# Reshaping a nanobody's contacts with acyl carrier protein

One serine defines an acyl carrier protein, because it holds the phosphopantetheine arm that carries growing acyl chains. The target here is an acyl carrier protein from Lactobacillaceae, and the binder is a nanobody modelled against the acidic, largely helical surface beside that serine. All structures and binding outcomes that follow come from computation, and none has been measured.

Target sequence: MTRAEIFDKIADIIADRFETDRDQINEQLNFKKDLDADSIDFVEFVLELEDTFNAEISDEDAEKLMTVGEVVDYIVAHQTEDK

Starting nanobody: QVQLVESGGGLVQAGGSLRLSCAASGISSGKRIDAWYRQDPGKQRALVARIIWIDMTDYDDSVKGRFTISRDNAKNTVHLQMNSLKPEDTAVYYCNAYTLREREDYWGQGTQVTVSS

Folding the sequences together gives this model.
Amino acid sequence: MTRAEIFDKIADIIADRFETDRDQINEQLNFKKDLDADSIDFVEFVLELEDTFNAEISDEDAEKLMTVGEVVDYIVAHQTEDK
Amino acid sequence: QVQLVESGGGLVQAGGSLRLSCAASGISSGKRIDAWYRQDPGKQRALVARIIWIDMTDYDDSVKGRFTISRDNAKNTVHLQMNSLKPEDTAVYYCNAYTLREREDYWGQGTQVTVSS
Repeated sequence: MTRAEIFDKIADIIADRFETDRDQINEQLNFKKDLDADSIDFVEFVLELEDTFNAEISDEDAEKLMTVGEVVDYIVAHQTEDK
Repeated sequence: QVQLVESGGGLVQAGGSLRLSCAASGISSGKRIDAWYRQDPGKQRALVARIIWIDMTDYDDSVKGRFTISRDNAKNTVHLQMNSLKPEDTAVYYCNAYTLREREDYWGQGTQVTVSS
């Protein structure tokens, strides 16, 4: 998948889970600050990322993912072996 | 087989400290809610402290500032540091783990904490 395709999938998940308008979602969006996500909200999102992208995201790695752009970069970096 | 094994309970004088430990086996160390509960005779278990996933913590008001929950993911172990103990802290303490992906709830056997005046 291209980076743009990965962003689009992730943005669709965010729009649905956090009830946010799709056009408000950009790479600088911060889960805690902009979406007021608590740990439960965020772990549910991470679990959906794992299912959507057939990935494992460790707790250590998930702790570092604060923005949409960081999530996209993580998926891009960890998806390349599937090709 | 999942096992949660508590240790560190016992008898302590008021004002003293105890450190409870809960060693988990048979479950992954990630994507969990880990907690300590207490049970008084004839009552249901009551939440004392929990860690929700990575770093969100929640404490019963009666223990805030005195108890600290922590988790060592490398050792798959959860701790409760109990400071400034009071006789009313006397209870059986249980560790609990809830797996967020599997939605499964696990309990330890309980450890007695007794605080004498």

Residues are numbered sequentially along each chain, without an antibody numbering scheme. The serine is the target's Ser39, and next to it Ile40, Val43, Val46 and Leu47 form a hydrophobic patch bordered by Glu44, Glu50, Asp59 and Glu63. Each variant is made from, and compared with, the best design so far, called the reference.

## The CDR1 and CDR2 loops

The predicted effect of G30R/M56A on binding is strongly detrimental. In the reference, Gly30 of CDR1 only grazes target Asp59, while Met56 of CDR2 rests against target Ser39. The variant yields no reliable model of the complex, so the bulky arginine and the shortened side chain cannot be judged separately.

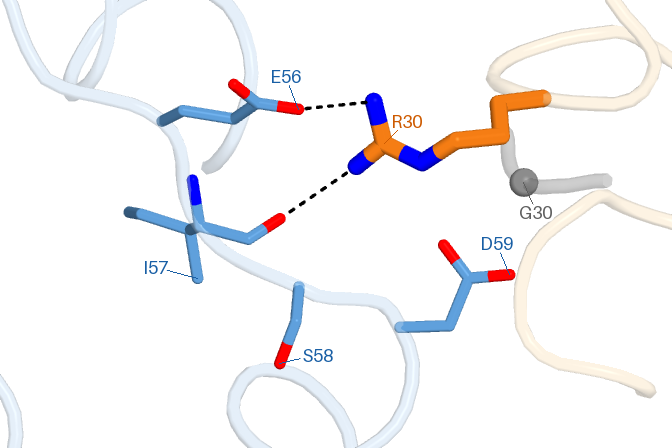
G30R near target Glu56, Ile57, Ser58 and Asp59, with the old side chain in gray, the new one in orange and target residues in blue. Here and below, any dashes link polar atoms that lie close in one sampled model; the text follows the consensus of the predictions, so the two can differ.

Predicted affinity for the W53F/I54T variant goes down. The binder's Trp53 lies against target Phe42, Val43, Val46, Asp59 and Ala62 and hydrogen-bonds to Asp59. Phenylalanine reaches Glu63 but loses Val46 and, lacking the indole NH, the hydrogen bond. Thr54 trades isoleucine's packing on target Asp59 and Glu63 for hydrogen bonds to Glu63. Either replacement could be responsible.

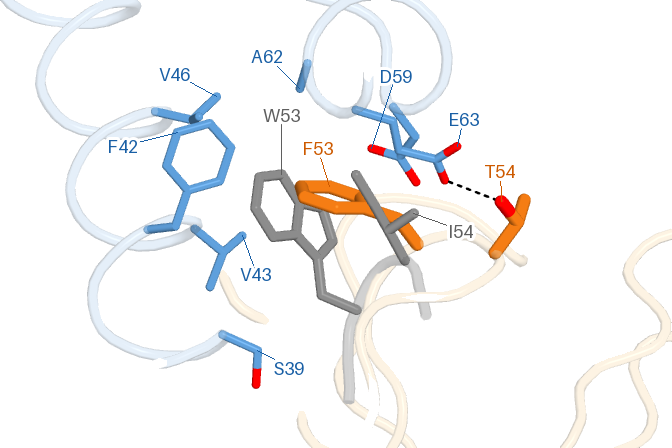
W53F/I54T with target Phe42, Val43, Val46, Asp59, Ala62 and Glu63.

The binder is changed by W53L/L100F, and what follows is a predicted enhancement of binding. In CDR3, Leu100 touches only target Val43, whereas Phe100 covers Ile40, Val43, Glu44 and Leu47. Leu53 has a smaller footprint than tryptophan, limited to target Val43, Asp59 and Glu63, and the binder's backbone at positions 54 and 55 now hydrogen-bonds to Glu63. Wider coverage of the hydrophobic patch and a better-seated CDR2 may both contribute. This variant becomes the reference.

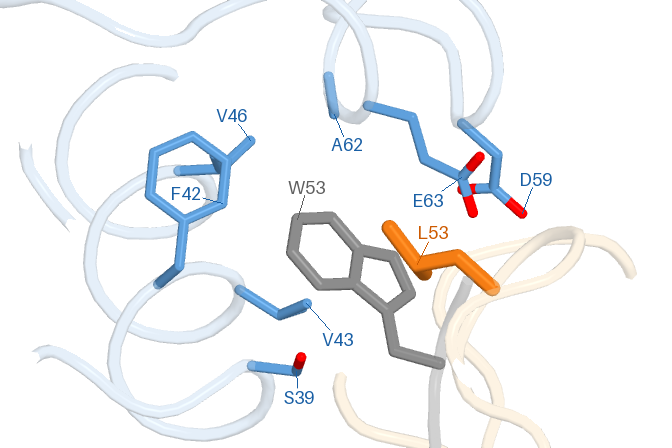
W53L with target Phe42, Val43, Val46, Asp59, Ala62 and Glu63.

## CDR2 and the surface around target Glu63

The modelled effect of I54N is strongly detrimental. Ile54 lies across target Asp59, Glu60 and Glu63, a reminder that acidic side chains also offer carbon to pack against. Asparagine keeps only the backbone hydrogen bond to Glu63, and elsewhere the binder's Met56 loses touch with that residue. The likely problem is packing surrendered with no new side-chain bond in return.

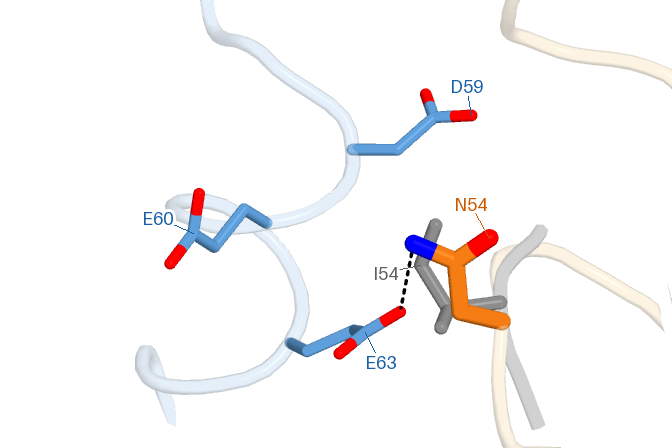
I54N beside target Asp59, Glu60 and Glu63.

Predicted affinity for the I54V/D55E variant stays about the same. Valine preserves all of isoleucine's contacts, and Glu55, like Asp55, combines a backbone hydrogen bond to target Glu63 with an unfavorable negative charge close to it. Elsewhere, the binder's Arg103 loses its salt bridge to target Glu44 while Arg101 gains one to target Asp51. The reference is kept.

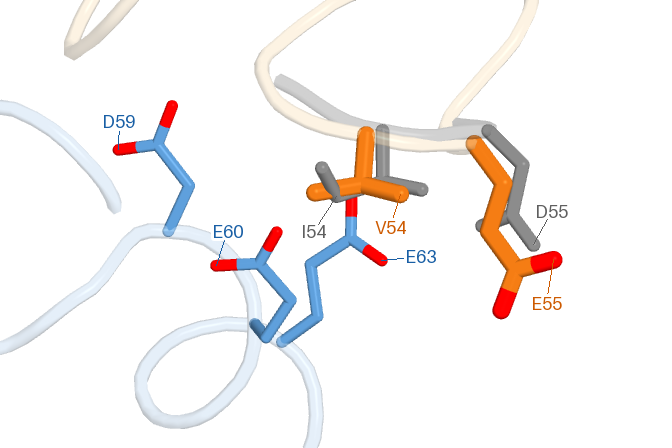
I54V/D55E beside target Asp59, Glu60 and Glu63.

With L53N, what follows for binding is a large predicted impairment. Asparagine resembles leucine in shape but is polar, and of the contacts with target Val43, Asp59 and Glu63 it retains only the first. Both backbone hydrogen bonds from binder positions 54 and 55 to Glu63 also disappear, suggesting that leucine helps seat the whole loop.

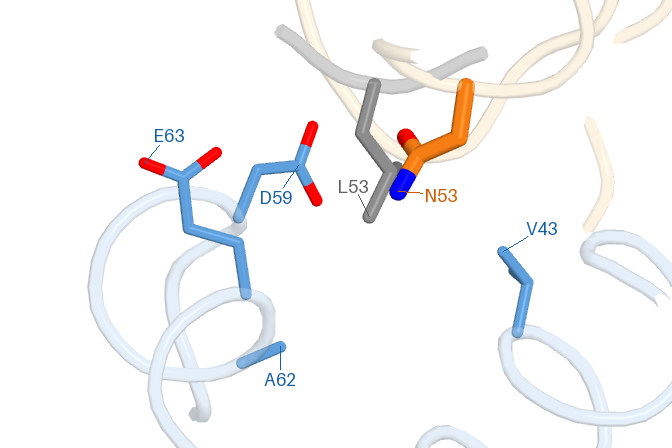
L53N with target Val43, Asp59, Ala62 and Glu63.

The computed effect of M56H is detrimental. Flexible methionine spans target Ser39 and Glu63, but the more rigid histidine touches only Ser39. The neighboring Asp55 also loses its backbone hydrogen bond to Glu63, so a looser hold on that glutamate is a plausible cause.

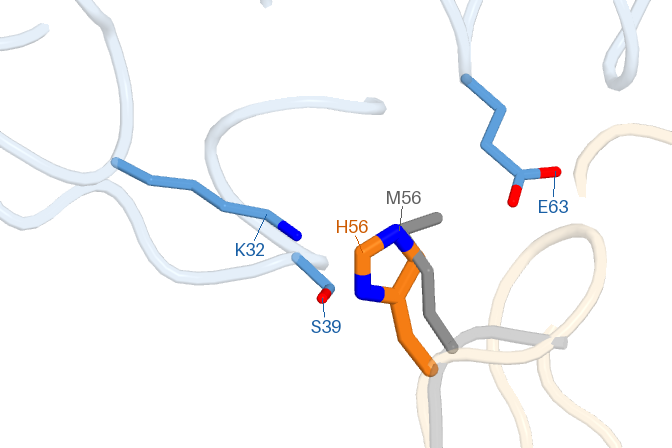
M56H with target Lys32, Ser39 and Glu63.

## Around target Val43, Glu44 and Asp59

Predicted affinity for the Y98F variant is essentially unchanged. Tyr98 in CDR3 just brushes target Glu44, and phenylalanine makes no lasting contact with the target. The hydroxyl appears to contribute little, and the reference stands.

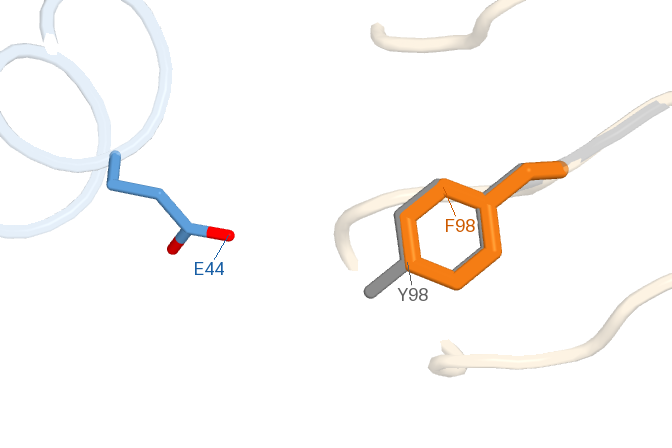
Y98F near target Glu44.

Changing the binder by L53K brings a severe predicted impairment. A positive charge might seem suited to an acidic target, but the leucine it replaces packs on hydrophobic Val43 as well as on Asp59 and Glu63. No dependable binding pose emerges, perhaps because a charged group is costly to bury here.

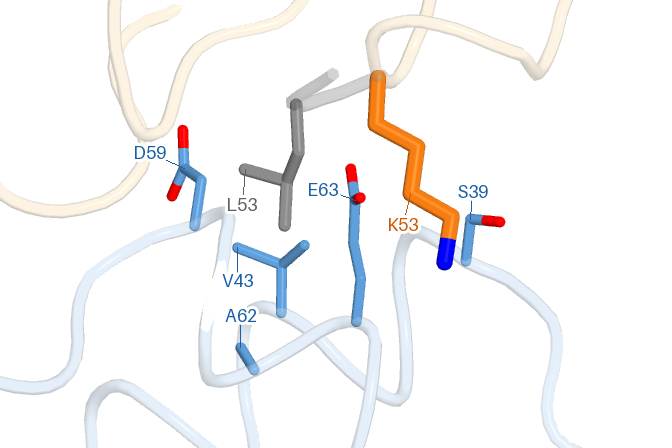
L53K with target Ser39, Val43, Asp59, Ala62 and Glu63.

The predicted effect of G30S is favorable. Serine, like glycine, only skims target Asp59, so the contacts do not explain the gain. Restricting the flexibility of CDR1 is one possibility. Ser30 is carried into the new reference.

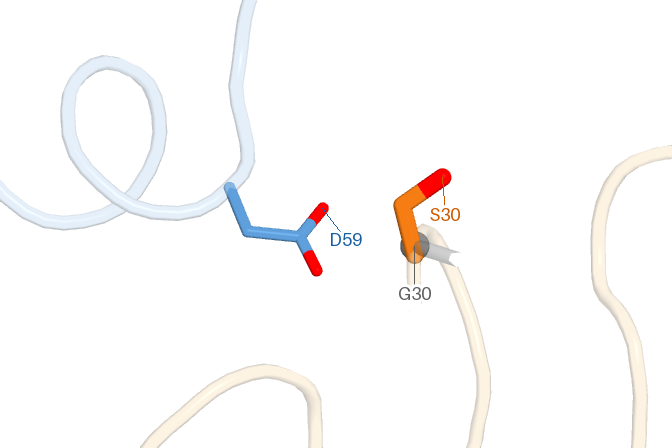
G30S near target Asp59.

Predicted affinity for the F100L/R103E variant falls sharply. Returning to leucine shrinks the footprint of binder position 100 from target Ile40, Val43, Glu44 and Leu47 to Val43 alone. Glu103 forfeits arginine's salt bridge to target Glu44 and brings another negative charge toward an acidic protein. Both are credible costs, and this pair does not separate them.

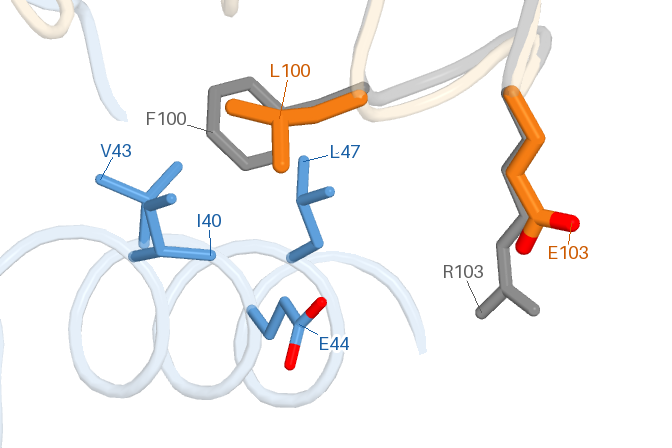
F100L/R103E with target Ile40, Val43, Glu44 and Leu47.

## The CDR2 tip against target Asp59 and Glu63

The binder is changed by I54S, with little net effect on predicted binding. Like asparagine, serine gives up the packing on target Asp59, Glu60 and Glu63. Unlike asparagine, it adds a side-chain hydrogen bond to Glu63 alongside the backbone one, which may repay the loss. Ile54 stays in the reference.

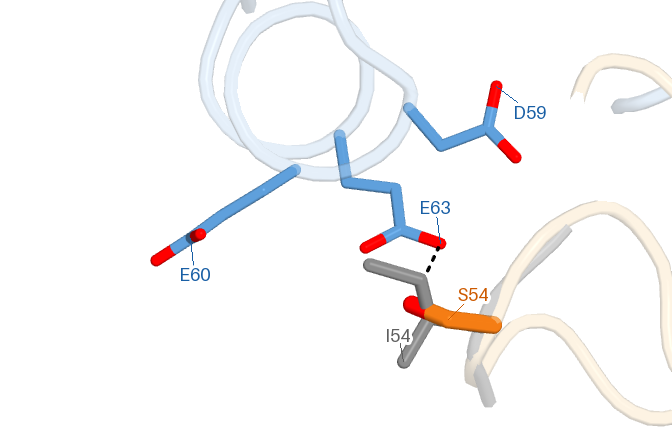
I54S beside target Asp59, Glu60 and Glu63.

The modelled effect of L53F is strongly detrimental. Phenylalanine keeps leucine's contacts and adds target Phe42 and Ala62, but its neighbors shift. Despite some new contacts elsewhere, the binder's Ile54 leaves target Asp59, Met56 leaves Ser39, and Arg101 leaves Leu47. The ring may be pushing the interface out of register, and touching more residues need not mean fitting better.

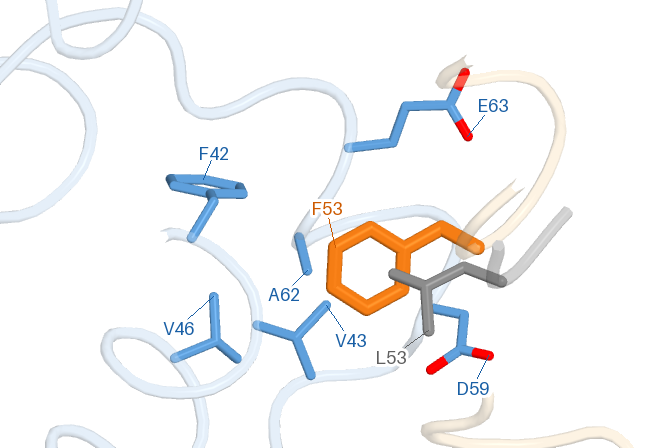
L53F with target Phe42, Val43, Val46, Asp59, Ala62 and Glu63.

Predicted affinity for the D55T variant goes up. Aspartate holds a negative charge next to target Glu63, as glutamate did earlier. Threonine removes that charge, keeps the backbone hydrogen bond, and adds both a side-chain hydrogen bond and packing against Glu63. Exchanging repulsion for attraction probably explains the gain, and this variant becomes the reference.

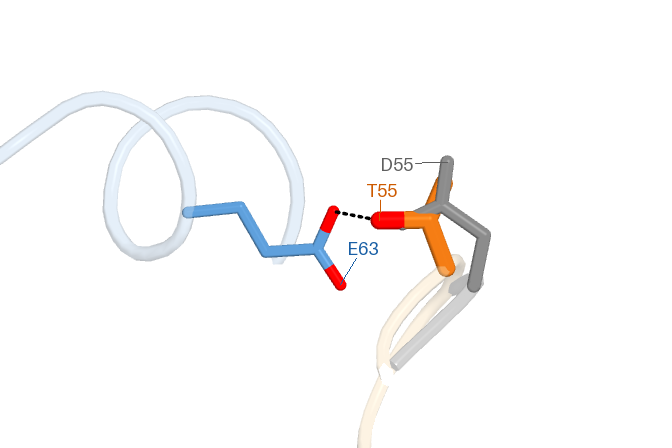
D55T beside target Glu63.

## From target Glu50 to Glu63

With K31R, what follows is a predicted impairment of binding. Lys31 in CDR1 packs on target Leu47, forms salt bridges with Glu50 and Asp59, and hydrogen-bonds to the backbone of Ile57 and, through its own backbone, to Asp59. Arginine reproduces all of this. The only contact lost is the packing of binder Thr55 on target Glu63, so the contacts leave the decline largely unexplained.

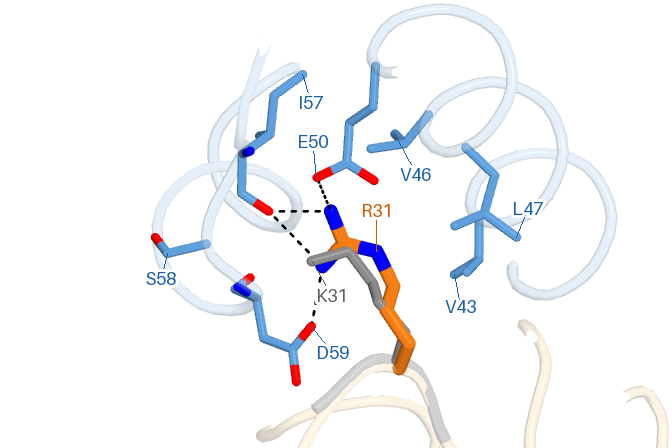
K31R with target Leu47, Glu50, Ile57, Ser58 and Asp59.

The computed effect of K31E/L53N is strongly detrimental, and the complex cannot be modelled with confidence. Glutamate reverses the charge that bridges target Glu50 and Asp59, which should be repulsive. However, L53N is already very damaging alone, so the cost of that reversal is not isolated.

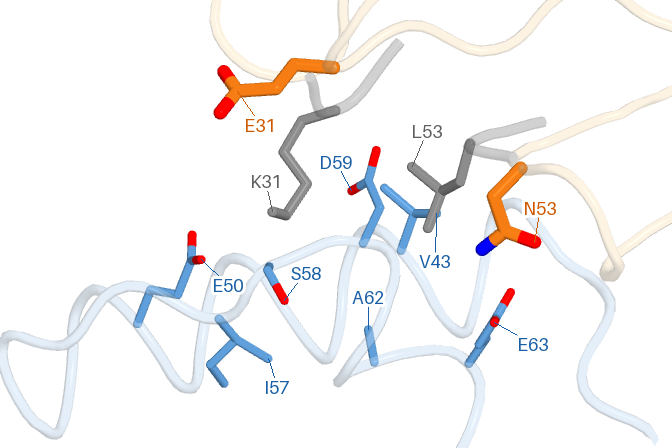
K31E/L53N with target Val43, Glu50, Ile57, Asp59 and Glu63.

Predicted affinity for the L53R/Y98N variant drops steeply, again without a trustworthy pose. Tyr98 has only marginal contact with target Glu44, while Leu53 packs on Val43, Asp59 and Glu63. The result with lysine makes Arg53 the likelier cause, although removing the ring at position 98 may also matter.

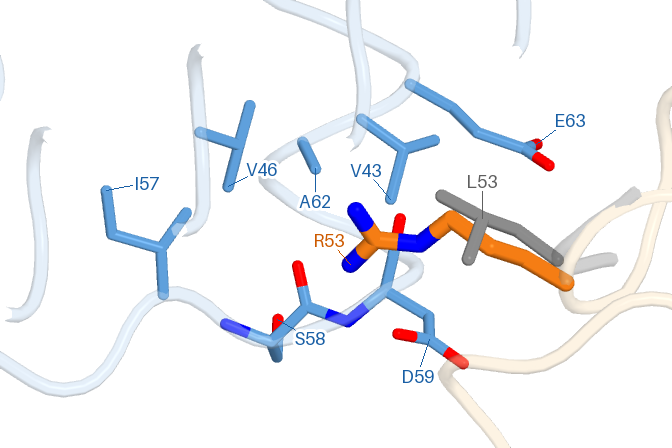
L53R, with the variant laid onto the earlier design's pose, near target Val43, Val46, Asp59, Ala62 and Glu63.

The binder is changed by I54F, and binding is predicted to weaken. Phenylalanine keeps the packing on target Asp59, Glu60 and Glu63 and the backbone hydrogen bond, and binder Arg101 even gains a salt bridge to target Asp51. These contacts do not account for the result, though a large ring may suit this charged surface less well than a compact side chain.

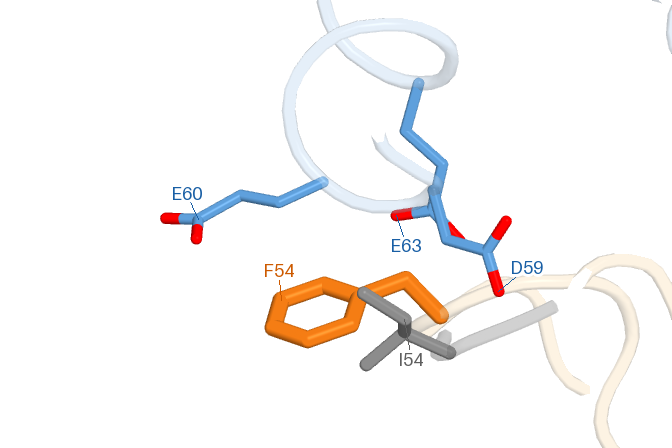
I54F beside target Asp59, Glu60 and Glu63.

The predicted effect of S29K is roughly neutral. Both serine and lysine at this CDR1 position sit at the fringe of the interface, scarcely meeting target Asp59. The added charge forms no salt bridge, and the reference is retained.

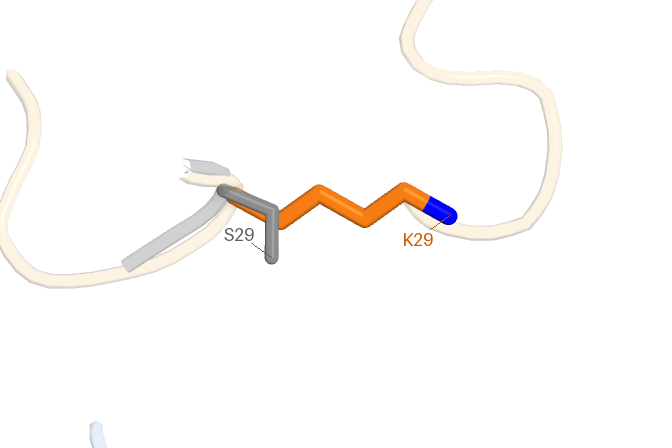
S29K, with no target residue close enough to be drawn.

## What the target asks of a binder

The best design carries G30S/W53L/D55T/L100F. Its interface is modelled with confidence, and its predicted binding is far better than that of the starting nanobody.

Final nanobody: QVQLVESGGGLVQAGGSLRLSCAASGISSSKRIDAWYRQDPGKQRALVARIILITMTDYDDSVKGRFTISRDNAKNTVHLQMNSLKPEDTAVYYCNAYTFREREDYWGQGTQVTVSS

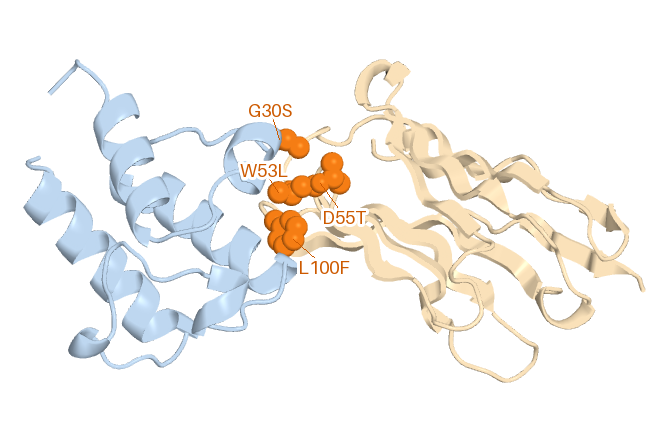
The whole final complex, with the target in pale blue, the binder in pale orange and side chains that differ from the start as orange spheres.

The predictions favor hydrophobic cover for the target's Ile40, Val43 and Leu47, with side chains sized to fit. Phenylalanine at binder position 100 spans this patch, although it is only ever changed together with another residue. Position 53 is especially selective, favoring leucine over phenylalanine and over the polar or charged residues tried.

Around the patch, the predictions favor specific partners for the target's acidic residues. The binder's Lys31 bridges Glu50 and Asp59 and is preferred to arginine, while Arg101 pairs with Glu50 and packs on Leu47. Target Glu63 is best served by a neutral hydrogen-bond donor such as threonine at binder position 55, with methionine at 56 reaching across to Ser39. Position 54 accepts a compact side chain that either packs, like isoleucine or valine, or hydrogen-bonds, like serine. Serine is also preferred to glycine at position 30, for reasons the contacts do not reveal.

The models argue against a negative charge beside target Glu63, asparagine or phenylalanine at binder positions 53 and 54, and positive charge added simply because the target is acidic. An extra lysine brings no predicted benefit at position 29 and a heavy predicted penalty at position 53.